Student: The target is the YcgL domain-containing protein CWE09_05510 from Gammaproteobacteria. Its site combines strands with a neighbouring loop.

Target sequence: MLCSIYKSLNKADTYLYLPHQELFSELPQTLQQLFTPHTLVTTLKVTPERRFARFQGAELINHIEQDGYFLQLPPTQQDLLTEFKARSQPSKSE

The starting 63-residue minibinder: SEFDWFFAIFGDEFLNIYLDLMKRLGDENEALREFKREARKYGYDDEEARRIFEIIRRYLAAQ

Backbone model:
Amino acid sequence: MLCSIYKSLNKADTYLYLPHQELFSELPQTLQQLFTPHTLVTTLKVTPERRFARFQGAELINHIEQDGYFLQLPPTQQDLLTEFKARSQPSKSE
Amino acid sequence: SEFDWFFAIFGDEFLNIYLDLMKRLGDENEALREFKREARKYGYDDEEARRIFEIIRRYLAAQ
């Protein structure tokens, strides 16, 4: 599916993936406020096989099909610690 | 920076592919051709791959 990706100019490191068939004006009002103002950073296809920084494409598609958009919030300190531990302990052990 | 969005969306996977190709091939035109081939594995067409390649070039030039 083809998406526009917006960066919030209101909250740091906060991005919105909006499919082109969806209208910004029809989003929940709190989400509109979070992205007012915003800038378009890119347009790209989201597909199940694509890997994104913190998510699989299939995960993004599930959120978009469920909610009409995907909201990417900044990583928390806890999320960063979890990622660090995962990379420091590769899948296989032994 | 003007590149923060790129890494927020794509992580460092394409940067690592770019660096590996430039190291192994040493020629930008050959690296771009192979980068397009690698990007197709993830479902990126040649225009998308070329844009990503150019963003990475600009990022590295700005470091």

How do they meet?

Tutor: All structures and outcomes here come from computational assessment of the interface, not from experiment. On binder helix 1, W5 rests against target Y15, V41 and T42, while A8, I9 and F10 cover nearby, largely hydrophobic surface. Binder G43, Y44 and E48 gather around target R50.

Student: Each trial mutates the incumbent, the best binder so far. First come I9M and G11V. I9 packs against target I5 and F52, with a backbone hydrogen bond to A53; loop residue G11 grazes target A53. Describe the predicted binding consequence.

Tutor: Decline. It is large, and no reliable pose emerges. Methionine may fit poorly, or valine may strain a turn that suits glycine.

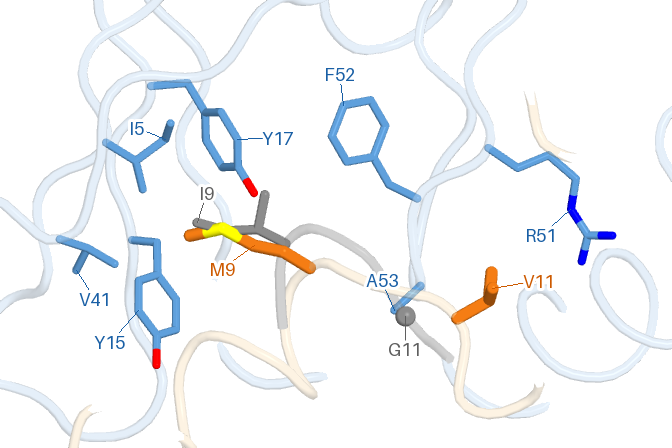
I9M and G11V near target I5, F52 and A53, with old side chains gray, new ones orange and target residues blue. Dashes in these pictures mark polar contacts in a single prediction; the description keeps to bonds found in a majority of the models.

Student: Explain what D4G and I9L do to binding. D4, in helix 1, only brushes target Y15.

Tutor: They greatly impair predicted binding. L9 keeps isoleucine's contacts and adds target Y17, so contacts don't explain it. Glycine may destabilize the helix.

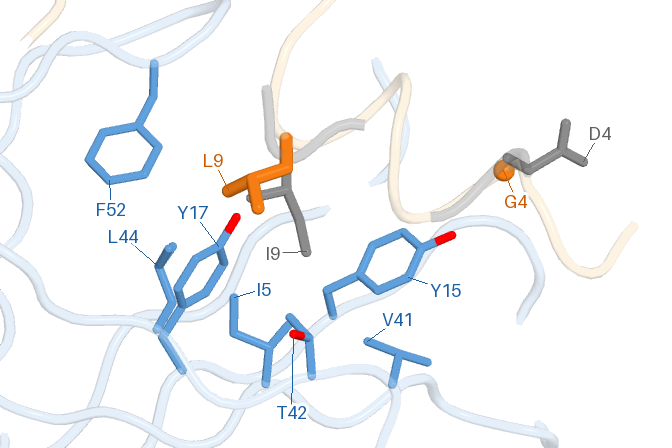
I9L and D4G near target I5, Y15, Y17 and F52.

Student: Would D4E with D20R help or hurt? D20, in helix 2, has no lasting target contact.

Tutor: Hurt badly, by prediction. E4 approaches target D13, suggesting repulsion between the acids. R20 stays off the interface, though it could matter indirectly.

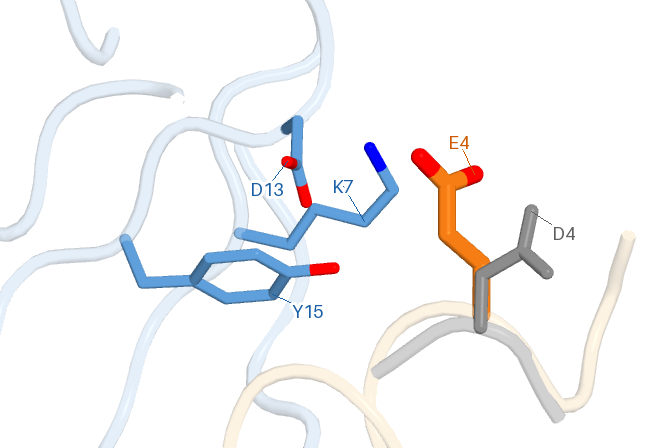
D4E near target K7, D13 and Y15.

Student: Y42, in helix 3, skims target E49 and R50. True or false: G11W with Y42D strengthens binding.

Tutor: False; predicted binding gets weaker. W11 lies against target R51 and F52, and D42 forms a salt bridge with that arginine. However, binder I9 loses target F52, perhaps displaced by the bulky tryptophan.

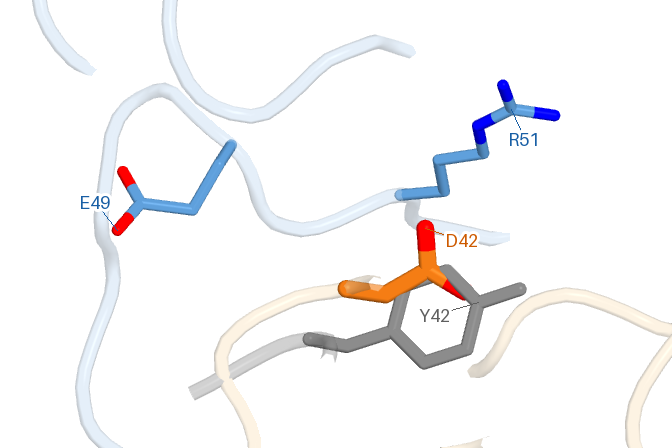
Y42D near target E49 and R51.

Student: A8 touches target Y15 and hydrogen-bonds through its backbone to target Q72. In what direction, if any, would D4E with A8I move binding?

Tutor: Sharply downward, in the model. I8 retains target Y15 but loses the hydrogen bond, and E4 again nears target D13. Both branched bulk and repulsion may contribute.

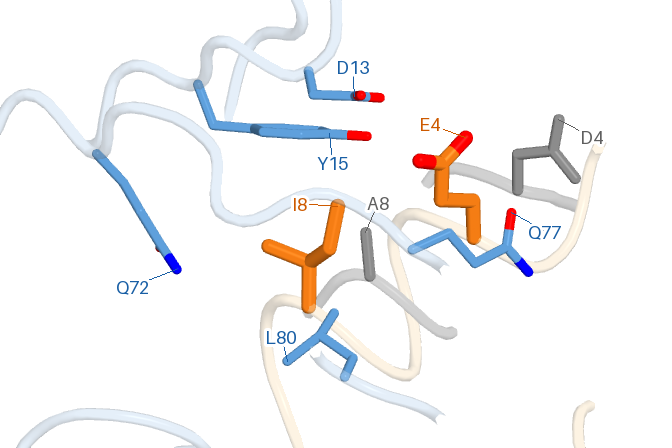
A8I and D4E near target D13, Y15 and Q72.

Student: F10 leans on target L44, and loop residue Y44 on target R50. What happens when the binder carries F10V and Y44D?

Tutor: Predicted binding deteriorates greatly. D44 pairs with target R50, but binder G43 loses its hydrogen bond there, and the smaller V10 no longer reaches target L44. A salt bridge apparently cannot cover those losses.

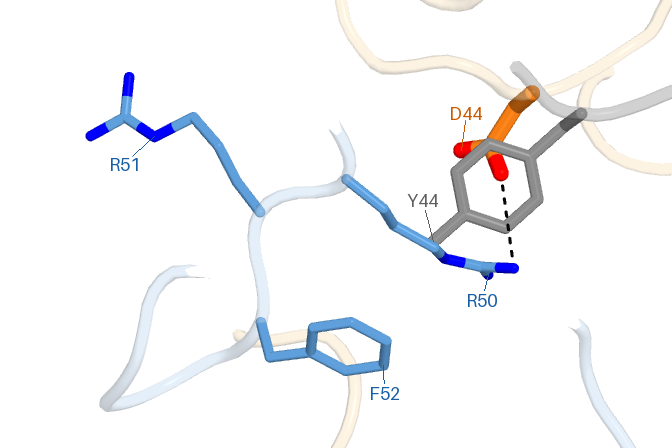
Y44D near target R50, R51 and F52.

Student: Next are A8E, beside target Y15, and E13R, where helix 2 grazes target R51. A verdict on the prediction?

Tutor: Decline. E8 keeps alanine's contacts but nears target D13, while R13 presses against target R51. Each brings like charges together, a plausible cost.

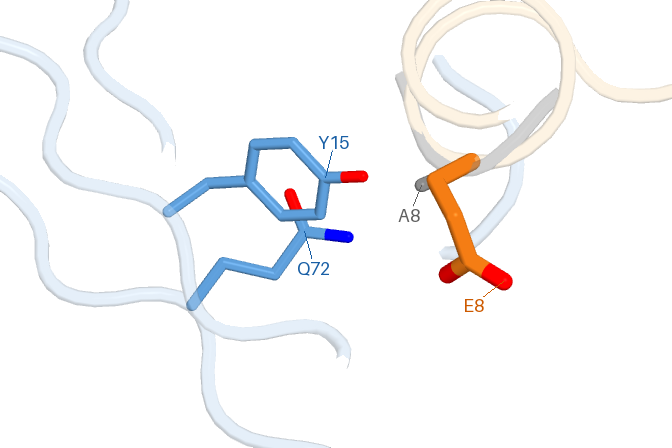
A8E near target Y15 and Q72.

Student: Explain what D4E and G11S do, at those positions skimming target Y15 and A53.

Tutor: They impair modelled binding. Here E4 forms a salt bridge with target K7, S11 lightly touches the target loop, and binder I9 gains target Y15 and Y17. These gains don't explain the decline; glycine's flexibility may matter.

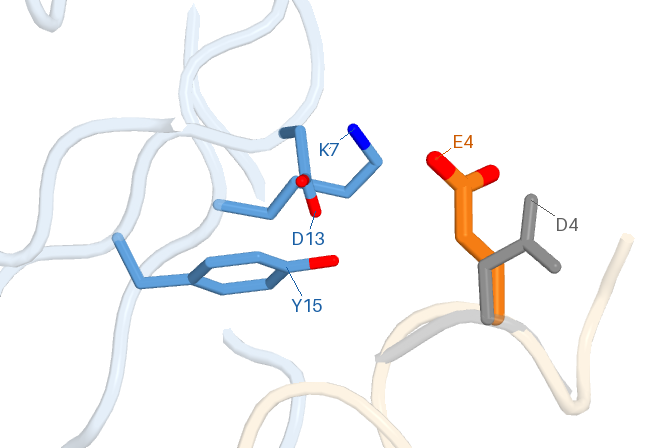
D4E beside target K7, D13 and Y15.

Student: The backbone of loop residue G43 hydrogen-bonds to target R50. Would G11W with G43D help or hurt?

Tutor: Hurt, the prediction says. D43 keeps that bond and adds one to target T47, but approaches the acidic target E49. W11 again meets target R51 and F52 while binder I9 loses F52, which may outweigh gains elsewhere.

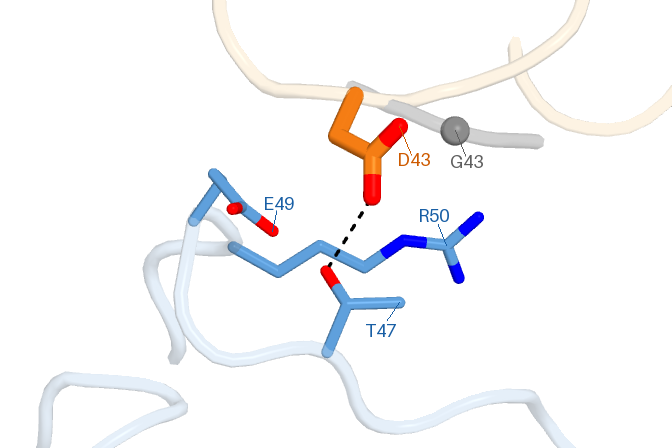
G43D near target T47, E49 and R50.

Student: True or false: combining A8I and I9L, where helix 1 covers target Y15, I5 and F52, strengthens binding.

Tutor: False; computed binding gets far weaker, with no dependable pose to inspect. Both mutations appear in earlier losing pairs, suggesting that shape matters here beyond hydrophobicity.

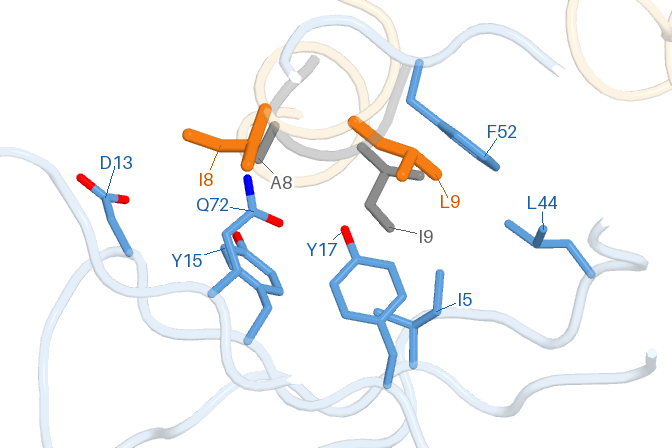
I9L and A8I near target I5, Y15, F52 and Q72.

Student: E48, in helix 4, forms a salt bridge with target R50, and E13 grazes target R51. Which way, if any, would E13D with E48D move binding?

Tutor: Upward, by prediction, making this the incumbent. Binder D13 has no stable contact, while D48 keeps the bridge. Binder Y42 and Y44 gain hydrogen bonds to the backbone of target R51, and binder D45 pairs with target R50. The shorter acids may let the binder settle closer to this loop.

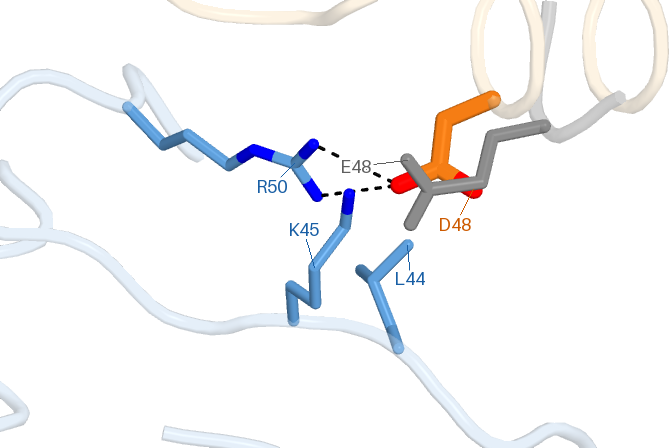
E48D near target L44, K45 and R50.

Student: What happens when that incumbent carries L21A and I56L? These positions, in helices 2 and 4, make no regular target contact.

Tutor: Predicted binding improves, and both mutations join the incumbent. Neither new residue engages the target, so contacts offer no explanation. The helices may pack differently against each other.

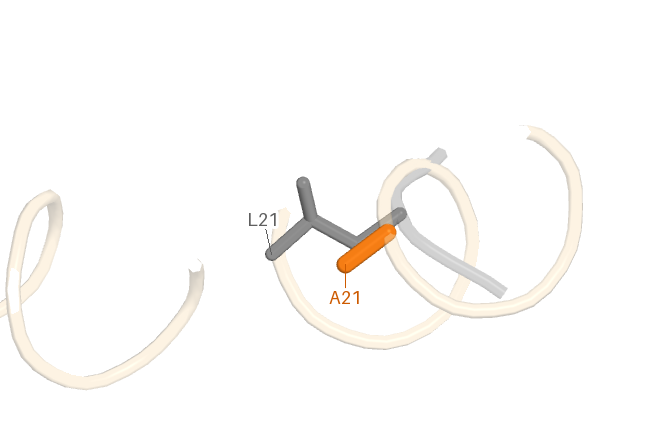
L21A, with no target residue close enough to draw.

Student: Now take I9M and Y44P. I9 sits against target I5 and F52, and Y44 holds target R50 and R51. The predicted consequence?

Tutor: Decline. It is steep, and the binder's placement is uncertain. Proline removes tyrosine's ring and hydroxyl and restricts the loop, while methionine may disturb the hydrophobic patch.

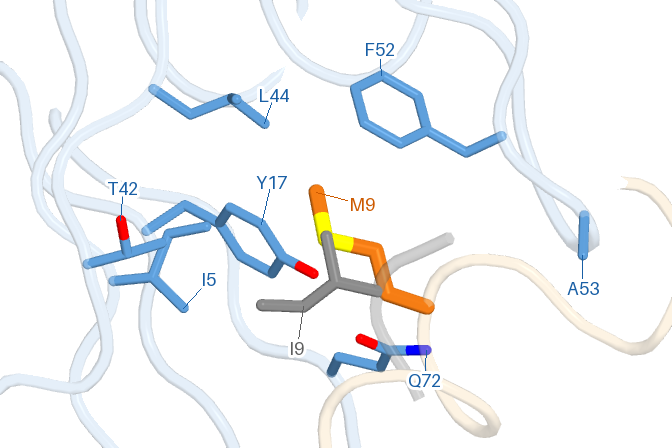
I9M near target I5, Y17, F52 and A53.

Student: Explain what the reversals A21L and D48E do. A21 is off the interface; D48 nestles against target R50 in a salt bridge.

Tutor: They severely impair predicted binding. L21 stays off the target and E48 keeps the bridge, but binder Y42 and Y44 lose their bonds to target R51, and binder D45 loses target R50. That points to aspartate at 48 organizing the network, although no trial isolates it.

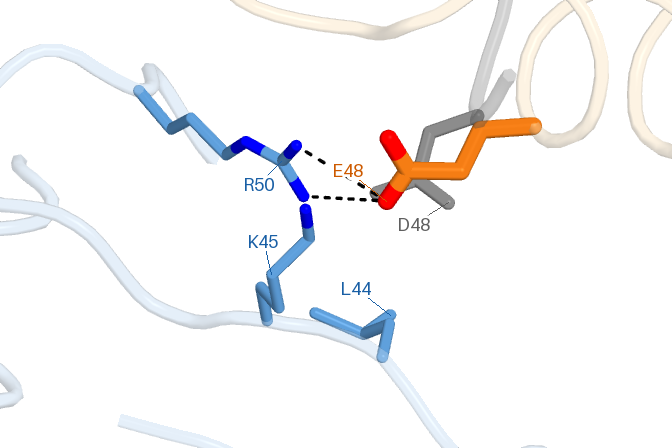
D48E near target L44, K45 and R50.

Student: Would E30L and R57K, in helices 3 and 4 and without steady target partners, help or hurt?

Tutor: Neither, really; expected binding is about the same, and the incumbent stays. The replacements also sit outside the interface, which may explain the tolerance.

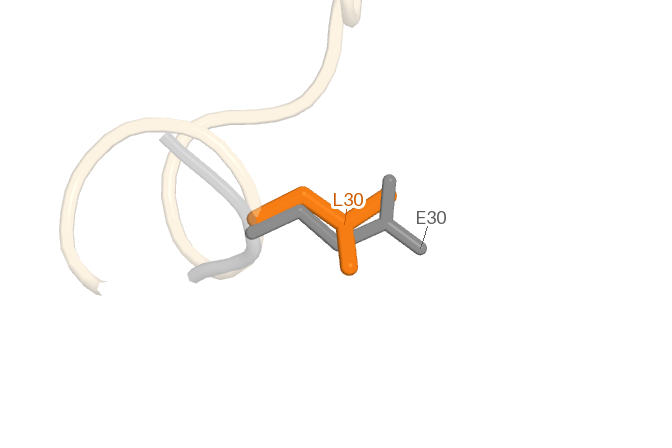
E30L, with no target residue within drawing range.

Student: Y42 now lies against target R51, bonded backbone to backbone, and loop residue D45 pairs with target K45 and R50. True or false: Y42M with D45S strengthens binding.

Tutor: False; modelled binding gets weaker. M42 preserves tyrosine's contacts, but S45 loses the salt bridges, and binder D48 packs less against target R50. The missing charge is the likelier cause.

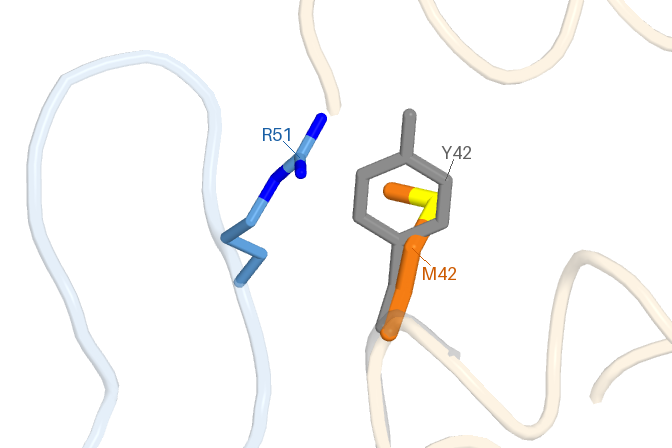
Y42M beside target R51.

Student: W5 spans target Y15, V41 and T42, and G11 brushes target A53. In what direction would W5L with G11W move binding?

Tutor: Far downward, in the prediction, with no trustworthy pose. Leucine probably cannot cover the same surface, and tryptophan at 11 may add its own cost.

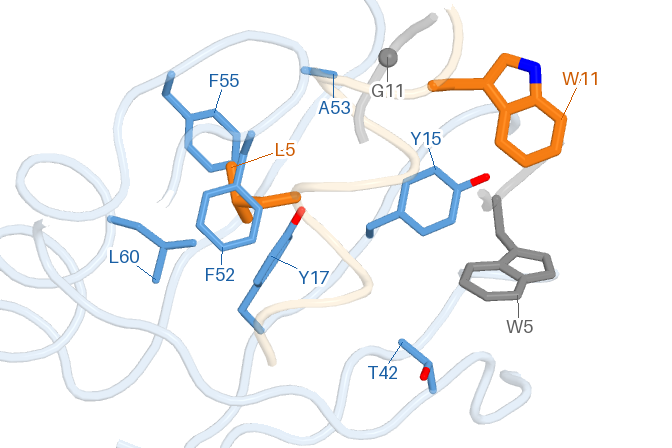
W5L and G11W laid onto the incumbent's pose, near target Y15, T42, F52 and A53.

Student: What happens with F10M and Y42E, replacing the rings against target L44 and R51?

Tutor: Predicted binding deteriorates. M10 shifts to target F52, which binder I9 loses, and E42 only skims the target loop. Binder Y44 loses its bond to target R51, and binder D45 its bridge to target R50. New contacts, including binder D48 with target K45, apparently don't compensate.

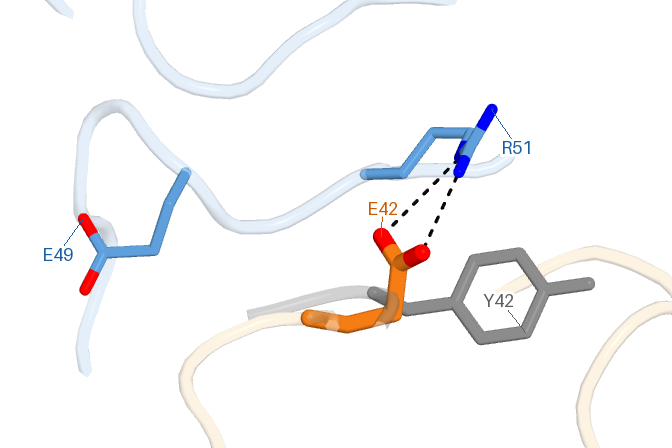
Y42E near target E49 and R51.

Student: Which design is best overall?

Tutor: The one carrying E13D, L21A, E48D and I56L. Its predicted binding is far better than the start's, and its interface is confidently modelled.

Its sequence: SEFDWFFAIFGDDFLNIYLDAMKRLGDENEALREFKREARKYGYDDEDARRIFEILRRYLAAQ

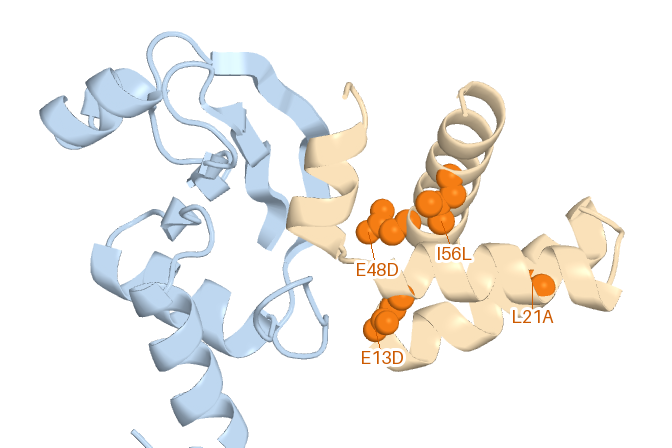
The whole final complex, with the target pale blue, the binder pale orange and side chains differing from the start as orange spheres.

Student: What does this target want from a binder?

Tutor: The predictions favor a closely fitted hydrophobic face on helix 1. That means a broad W5 over target Y15, V41 and T42, a small A8 by target Y15 and Q72, a branched I9 against target I5 and F52, and an aromatic F10 on target L44, followed by glycine at 11.

They also favor a polar network around the target's basic loop. Binder Y42, G43 and Y44 supply packing and hydrogen bonds to target R50 and R51. The short acids D45 and D48 pair with target R50, and D45 also with target K45. The binder's own R51 hydrogen-bonds to target T42 and the backbone of target T43. Away from the interface, binder A21 with L56 is preferred.

Because mutations come in pairs, individual preferences remain inferences. Still, the predictions argue against enlarging binder positions 8 or 11, reshaping 9, removing the interface rings, or placing like charges near target D13, E49 or R51. They favor keeping the existing packing and hydrogen bonds over trading them for a new salt bridge.